Target, an ECF RNA polymerase sigma-E factor from Myxococcota: MPAVRDDTDLQLIERWREGDRRAGNLLVDRYFAQLRAFFLTAVGDADREDLVQETFRRLVSAVPNFEGRSSFRTYLFKIARFTLLDFLRQRYRGKGEFDPMLHSVEDVDGVSPSHLVTAIERHQQLLGCVRKLPVETKQLLELYYWHDHTAAELAEGFGIPERTLRSRLVAARNRLHACMQDGAAPTNELDLALEGQLRQIGEFLRSGRVT

Starting binder, a nanobody: EVQLVESGGGLVQPGGSLRLSCAASGRITSSSATAWYRQAPGKGRELVAGIAAFDSTYYADSVKGRFTISRDNAKNTLYLQMNSLRPEDTAVYYCAADRRLFRLFGPFEEEDFDYWGQGTLVTVSS

Here is the predicted structure of the unmutated complex.
């Protein structure tokens, strides 16, 4: 049974498409903090503000073409993902082609995390390892554990089968295990503990302390 | 907390011009909503002009073509350029700001603004 709220996201975006500008403001207000948190571990404070602003600028341009095939959240965060990728590509220029399946945010010169990341006092080693993941893998993991996307939603947004997406989540956690320890395969108990740490970071981000 | 201080009001003849300034002492952003309101003697407070994200602007019909809202985000300052002033523009002018860091659009309702200045008087009289 869905939670009882004012209008749903889909109702608001349809009203917005029909000219109801207050509906657009309500959607922005609903997702502003979460979008700011999405960029937290990728870029510094000034760039984070610019990327949030650019994401919403792109959303405004994209609204007439929204077909309702995905949730609004999936749609918004797809825009945010590509906004970050474009930013990184621009700064990687002159070093070859940026490949989000291979390169991390640490491979891009002049890109550091927000200073607000230090407020997540626990889990600093894990946060460092997340930044070393290929950007697409980092985005997938963060959307799943920190921004409440289901595997089905992510499969749709990434354009891959859900089974492939679940396999990529396992691979992402294995890469995190290797980064934090030597490369031995983790036990089920260690993997559950890692998932717990990822979810604790997500709970902290949703608290609004770093937004 | 944001504090807003208006300046630039005064006495001016019909057809003249004034530029109002509103200095903010706290954080407002280039994406938040800010606006000018005015209150004439014996009347309620009414929207004059507003500005939101991406420099989208909104004007009351009575001032369109004569007034221009703008802001300088580096100086944290909102402006109202008032040209071709008329006696009916006589009012106390108030600066207002939304606490939200991002606002796409108007329309602007008085209830949308959390921070208000003390006002600056504009008198248009021969």
């Amino acid at each position: 049974m869905p939670a009882v709220r004012d209008d749903t996201d889909l109702q608001l975006i349809e009203r917005w498409r029909e000219g109801d500008r207050r509906a657009g403001n309500l959607l922005v207000d609903r997702y502003f903090a979460q979008l700011r948190a999405f960029f937290l571990t990728a870029v510094g404070d000034a760039d984070r503000e610019d990327l949030v602003q650019e994401t919403f600028r792109r959303l405004v341009s994209a609204v007439p073409n929204f077909e309702g095939r995905s949730s609004f959240r999936t749609y918004l965060f797809k825009i945010a993902r590509f906004t970050l990728l474009d930013f990184l590509r621009q700064r990687y220029r002159g070093k070859g082609e940026f490949d989000p399946m291979l390169h991390s945010v640490e491979d891009v010169d002049g890109v550091s995390p927000s200073h607000l990341v230090t407020a997540i006092e626990r889990h600093q080693q894990l946060l460092g390892c997340v930044r070393k993941l290929p950007v697409e893998t980092k985005q997938l993991l963060e959307l799943y554990y920190w921004h409440d996307h289901t595997a089905a939603e992510l499969a749709e947004g990434f354009g891959i089968p859900e089974r492939t997406l679940r396999s990529r989540l396992v691979a992402a956690r294995n890469r995190l295990h290797a980064c934090m320890q030597d490369g031995a395969a983790p036990t089920n108990e260690l993997d559950l503990a890692l998932e717990g740490q990822l979810r604790q970071i997500g709970e902290f981000l949703r608290s609004g302390r770093v937004t | 907390e944001v504090q807003l201080v208006e300046s630039g009001g005064g006495l001016v003849q019909p057809g003249g011009s004034l530029r109002l300034s509103c200095a903010a002492s706290g954080r407002i952003t280039s994406s938040s909503a800010t606006a000018w309101y005015r209150q004439a003697p014996g009347k309620g407070r009414e929207l004059v002009a507003g500005i939101a994200a991406f420099d989208s602007t909104y004007y009351a019909d009575s001032v369109k073509g004569r007034f221009t809202i703008s802001r300088d985000n580096a100086k944290n300052t909102l402006y109202l350029q008032m040209n071709s002033l008329r006696p009916e523009d006589t009012a106390v002018y108030y600066c207002a700001a939304d606490r939200r860091l991002f606002r796409l659009f108007g329309p602007f309702e008085e209830e949308d603004f959390d921070y208000w200045g003390q006002g600056t008087l504009v008198t248009v009289s021969s």

The site is helical. Target residues W16, V28, F32, F56 and V60 offer a hydrophobic surface, accompanied by polar R21, R22, N25, D29, Q53 and R57. The nanobody, numbered sequentially along its chain, meets it with all three binding loops: CDR1 (S30, S31), CDR2 (F54) and CDR3 (L101 through F105, and D112).

All structures and binding effects here are computed predictions, not measurements. Each trial changes the parent sequence, the best design so far, and is compared with it.

## Trial 1

The binder changes F to R at position 105 and D to Y at position 112. F105 rests against target W16 and R21, its backbone hydrogen-bonded to target N25, while D112 forms a salt bridge with target R22. The variant ranks far lower, with no reliable placement on the target. Losing aromatic packing, the charge pair or both could be responsible.

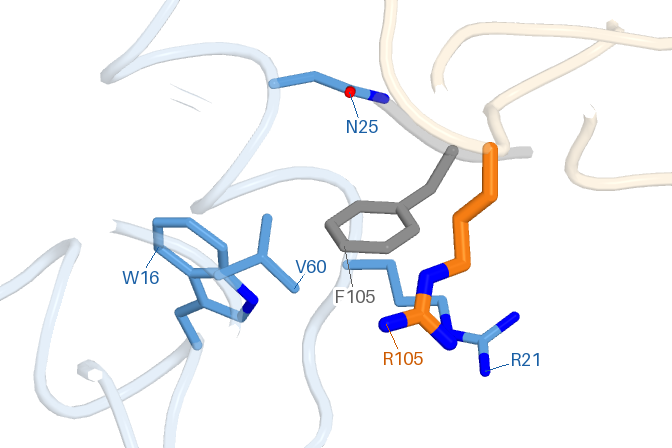
F to R at position 105, overlaid on the parent's pose, with the old side chain gray, the new one orange and target W16, R21, N25 and V60 blue. Here and below, any dashes link polar atoms that lie close in one sampled model; the description keeps to bonds found in a majority of the models.

## Trial 2

Next come R to H at position 103 and E to D at position 109. R103 lies against target N25, and E109 grazes target R22. This pair comes out behind in the prediction. Its pose is uncertain, so contacts cannot explain why.

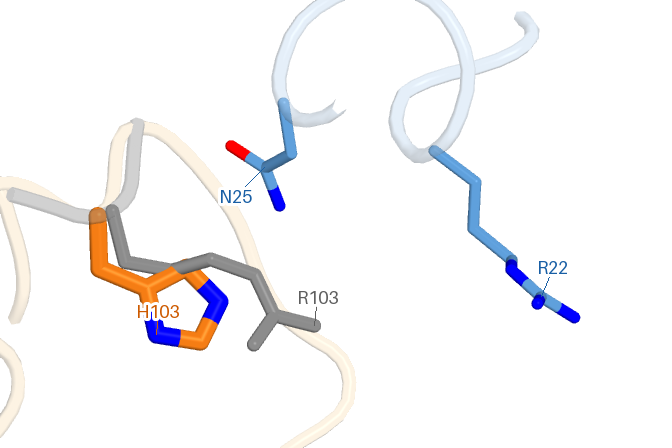
R to H at position 103, near target R22 and N25.

## Trial 3

The changes are S to R at position 56, in CDR2, and L to P at position 101. S56 has no stable contact, and L101 touches target F32. The variant ranks higher and becomes the parent sequence. Binder R56 brushes target V60, and P101 keeps the contact with F32. Proline may stiffen CDR3 in a useful shape, though either change could supply the gain.

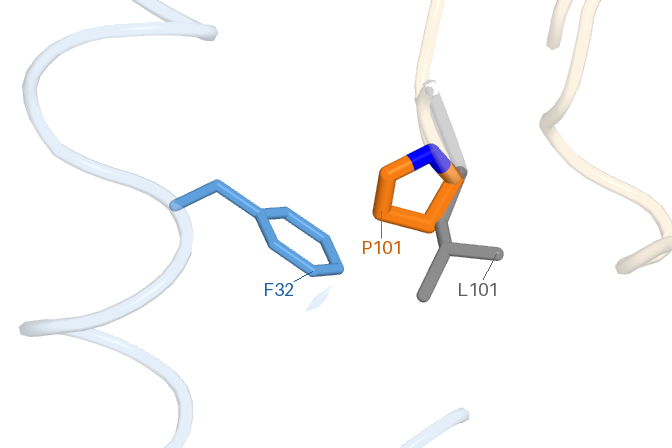
L to P at position 101, beside target F32.

## Trial 4

This trial combines S to F at position 30 with F to I at position 102. S30 hydrogen-bonds to target Q53, while F102 nestles among target V28, F32, Q53 and F56. The result ranks lower. F30 leans on Q53 without the hydrogen bond, I102 reaches only F32 and F56, and binder R103 leaves target N25. Both the missing hydroxyl and the smaller side chain at 102 are plausible costs.

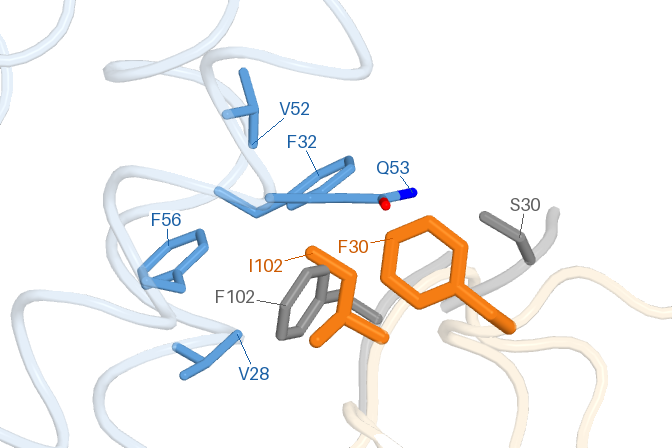
S to F at position 30 and F to I at position 102, with target V28, F32, V52, Q53 and F56.

## Trial 5

S to R at position 31 accompanies F to N at position 105. S31 hydrogen-bonds to target Q53, and the parent's F105 lies against target W16, R21 and N25. In the prediction the pair comes out far behind, without a dependable pose. Arginine may be too long to replace serine, and asparagine probably cannot cover the surface a ring does.

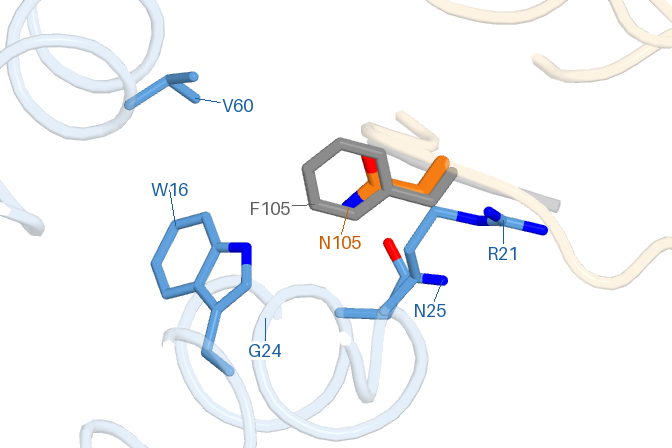
F to N at position 105, with target W16, R21, G24, N25 and V60.

## Trial 6

Here F to I at position 102 joins D to F at position 112. F102 contacts target V28, F32, Q53 and F56, and D112 pairs with target R22. The design ranks far lower and cannot be placed confidently. The drop exceeds that of trial 4, hinting that the acid at 112 is useful.

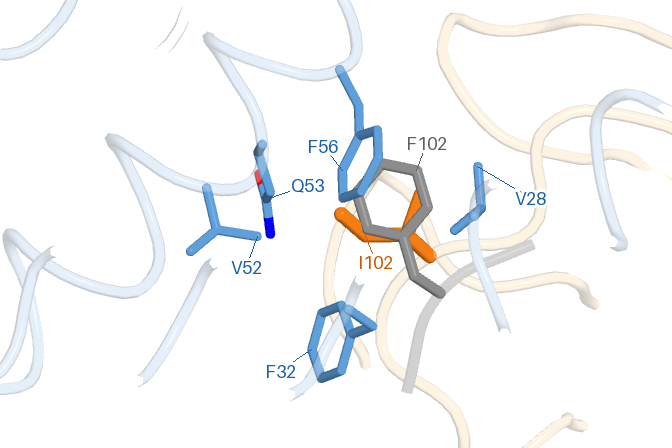
F to I at position 102, among target V28, F32, V52, Q53 and F56.

## Trial 7

Two neighbors change: F to W at position 102 and R to D at position 103. F102 occupies the patch around target F32 and F56, and R103 touches target N25. They come out far behind in the prediction, with no clear pose. Tryptophan may be too bulky, and aspartate could be repelled by target D29.

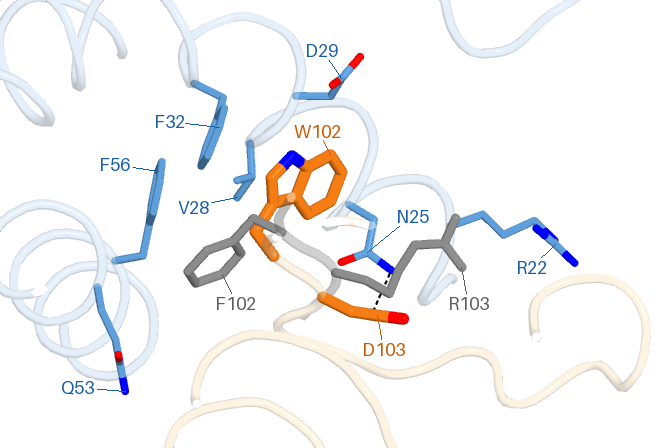
F to W at position 102 and R to D at position 103, with target R22, N25, V28, D29, F32, Q53 and F56.

## Trial 8

CDR3 takes P to G at position 101 and P to G at position 107. P101 sits against target F32, whereas P107 has no lasting contact. The variant ranks far lower, and its placement is unresolved. Glycine frees the backbone that proline restrains, so the loop may become too flexible.

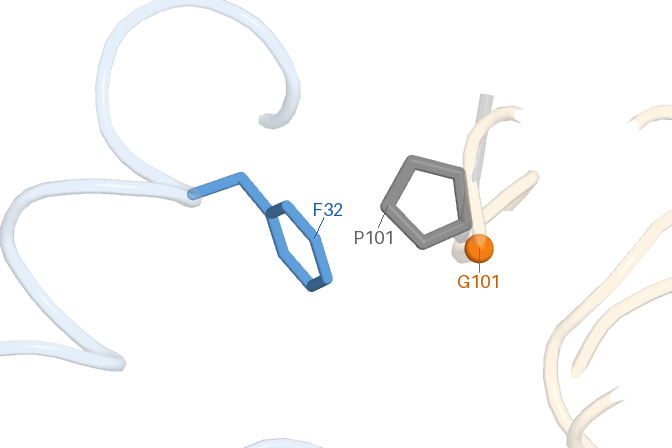
P to G at position 101, beside target F32.

## Trial 9

The changes are R to N at position 27, in CDR1, and R to N at position 103. R27 makes no consistent contact, while R103 rests on target N25. The prediction puts this design far behind and offers no trustworthy pose. Asparagine may lack the reach needed at 103, although that change is not isolated.

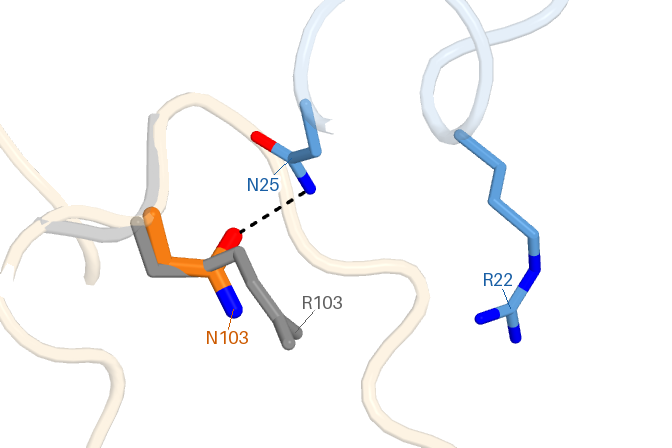
R to N at position 103, near target R22 and N25.

## Trial 10

R to N at position 27 now comes with F to T at position 105. R27 has no regular partner, and F105 covers target W16, R21 and N25. This combination ranks far lower. N27 stays unengaged, and T105 keeps the backbone bond to N25 but packs only against R21. Binder R103 gains a salt bridge to target D29, which apparently cannot offset losses such as the ring's contact with W16.

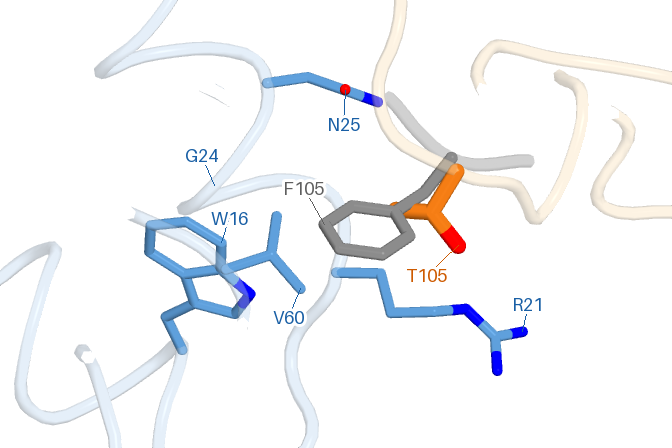
F to T at position 105, with target W16, R21, G24, N25 and V60.

## Trial 11

The binder takes P to M at position 101 and L to I at position 104. P101 touches target F32; L104 contacts target W16, V28 and V60, with a backbone hydrogen bond to N25. The variant comes out far behind in the prediction. M101 still meets F32, but I104 loses W16, and binder S31 loses its bond to target Q53. Branching nearer the backbone may fit poorly at 104, and removing proline may loosen the loop.

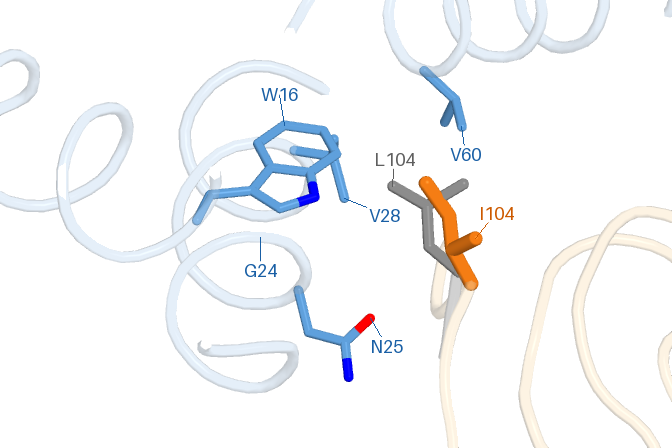
L to I at position 104, with target W16, G24, N25, V28 and V60.

## Trial 12

F to Y at position 102 is paired with L to R at position 104. Between them, F102 and L104 cover the target's hydrophobic W16, V28, F32, F56 and V60. The pair ranks far lower, with no convincing pose. Burying a hydroxyl or a charge on this surface is probably costly.

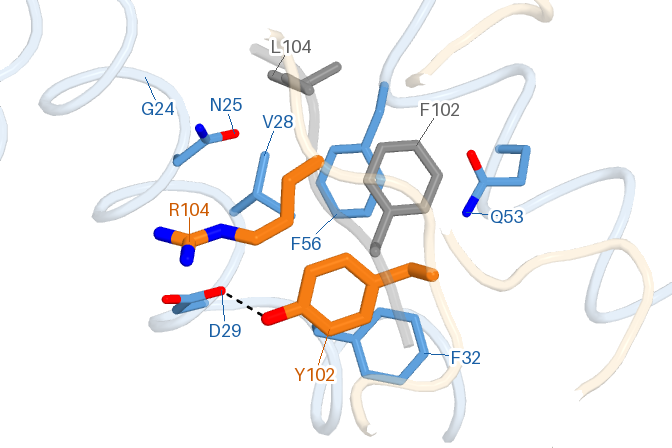
F to Y at position 102 and L to R at position 104, with target G24, N25, V28, D29, F32, Q53 and F56.

## Trial 13

This trial makes F to W at position 54 and L to V at position 104. F54 lies on target Q53, F56 and R57, and L104 on target W16, V28 and V60. The design ranks lower. W54 adds V60 and binder F105 adds target G24, but V104 loses W16 and V60. Also gone are binder S30's hydrogen bond to target Q53 and binder R100's salt bridge to target D29. Valine seems too short, and tryptophan may shift the fit.

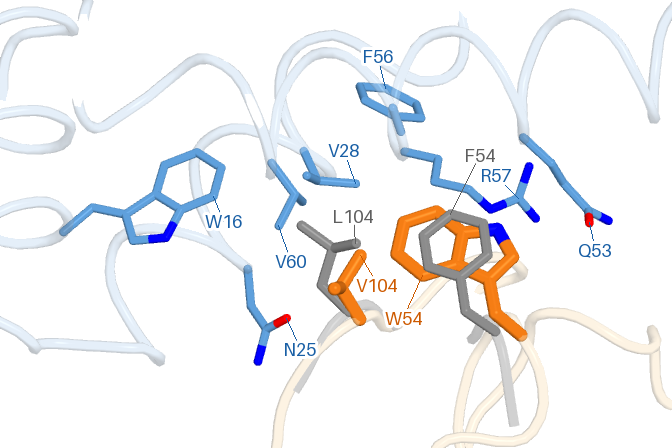
F to W at position 54 and L to V at position 104, with target W16, N25, V28, Q53, F56, R57 and V60.

## Trial 14

Next are R to L at position 100 and R to N at position 103. R100 pairs with target D29, and R103 touches target N25. Together they come out far behind in the prediction, leaving the pose undetermined. Removing positive charge near the acidic D29 is a possible cause.

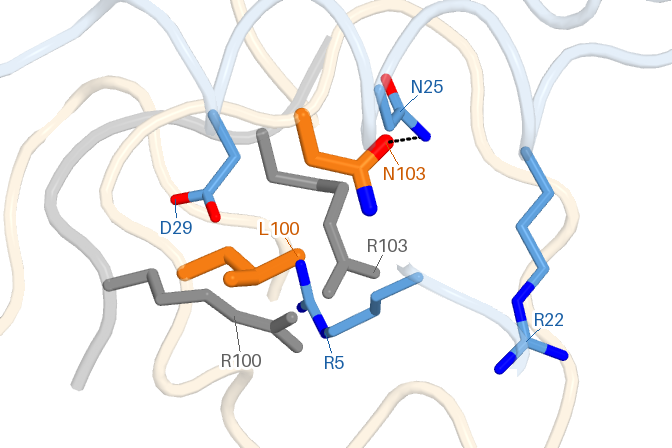
R to L at position 100 and R to N at position 103, with target R5, R22, N25 and D29.

## Trial 15

T to S at position 29, in CDR1, accompanies F to Y at position 105. T29 has no persistent contact, and F105 rests on target W16, R21 and N25. The variant comes out ahead in the prediction and becomes the parent sequence. Binder S29 grazes target E49, while Y105 retains the ring's contacts and the backbone bond and adds a hydrogen bond to W16. That addition is a likely reason, though S29 may contribute.

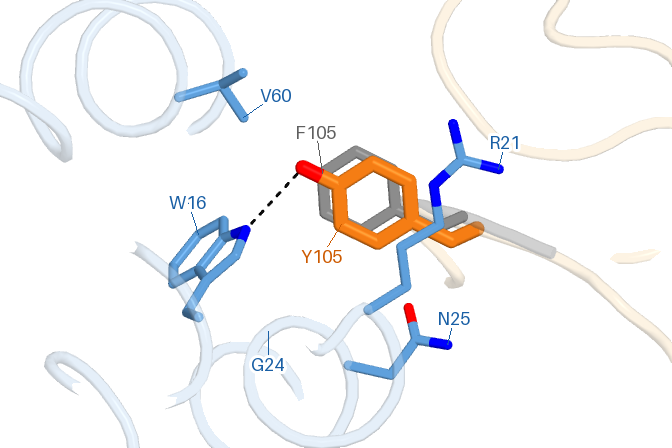
F to Y at position 105, with target W16, R21, G24, N25 and V60.

## Trial 16

The changes are F to I at position 102 and E to D at position 109. F102 meets target V28, F32, Q53 and F56, while E109 has no stable contact in this parent. The result ranks lower. I102 loses Q53 and D109 remains unengaged, suggesting that isoleucine cannot span the patch as phenylalanine does.

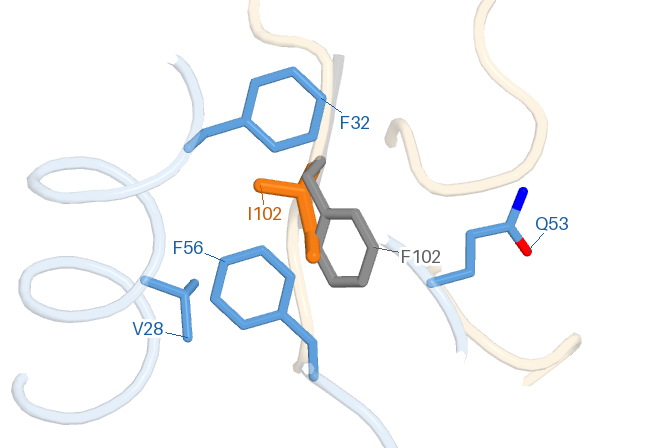
F to I at position 102, among target V28, F32, Q53 and F56.

## The resulting design

The best design comes from trial 15 and carries T to S at position 29, S to R at position 56, L to P at position 101 and F to Y at position 105. It ranks far higher than the start, and its interface is predicted with moderate confidence.

Final sequence: EVQLVESGGGLVQPGGSLRLSCAASGRISSSSATAWYRQAPGKGRELVAGIAAFDRTYYADSVKGRFTISRDNAKNTLYLQMNSLRPEDTAVYYCAADRRPFRLYGPFEEEDFDYWGQGTLVTVSS

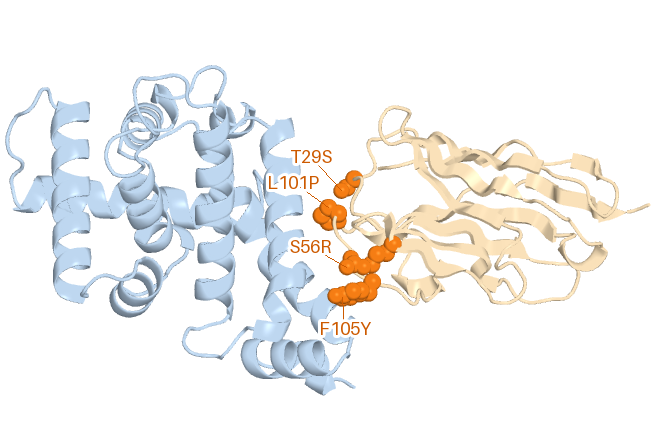
The final complex, with the target pale blue, the binder pale orange and side chains that differ from the start as orange spheres.

Because changes come in pairs, preferences at single positions are inferences. The predictions favor a closely fitted CDR3: phenylalanine at 102 against target V28, F32, Q53 and F56; leucine at 104 reaching target W16, V28 and V60; and an aromatic ring at 105, preferably tyrosine hydrogen-bonded to W16. The backbone at 104 and 105 bonds to target N25.

Around this core, they favor proline at 101 against target F32, phenylalanine at 54 against target Q53, F56 and R57, and serines at 30 and 31 bonding to Q53. Arginines at 100 and 103 and aspartate at 112 also appear worth keeping. The predictions argue against loosening CDR3 with glycines, removing the ring at 105, or altering the size, branching or polarity of the side chains at 102 and 104.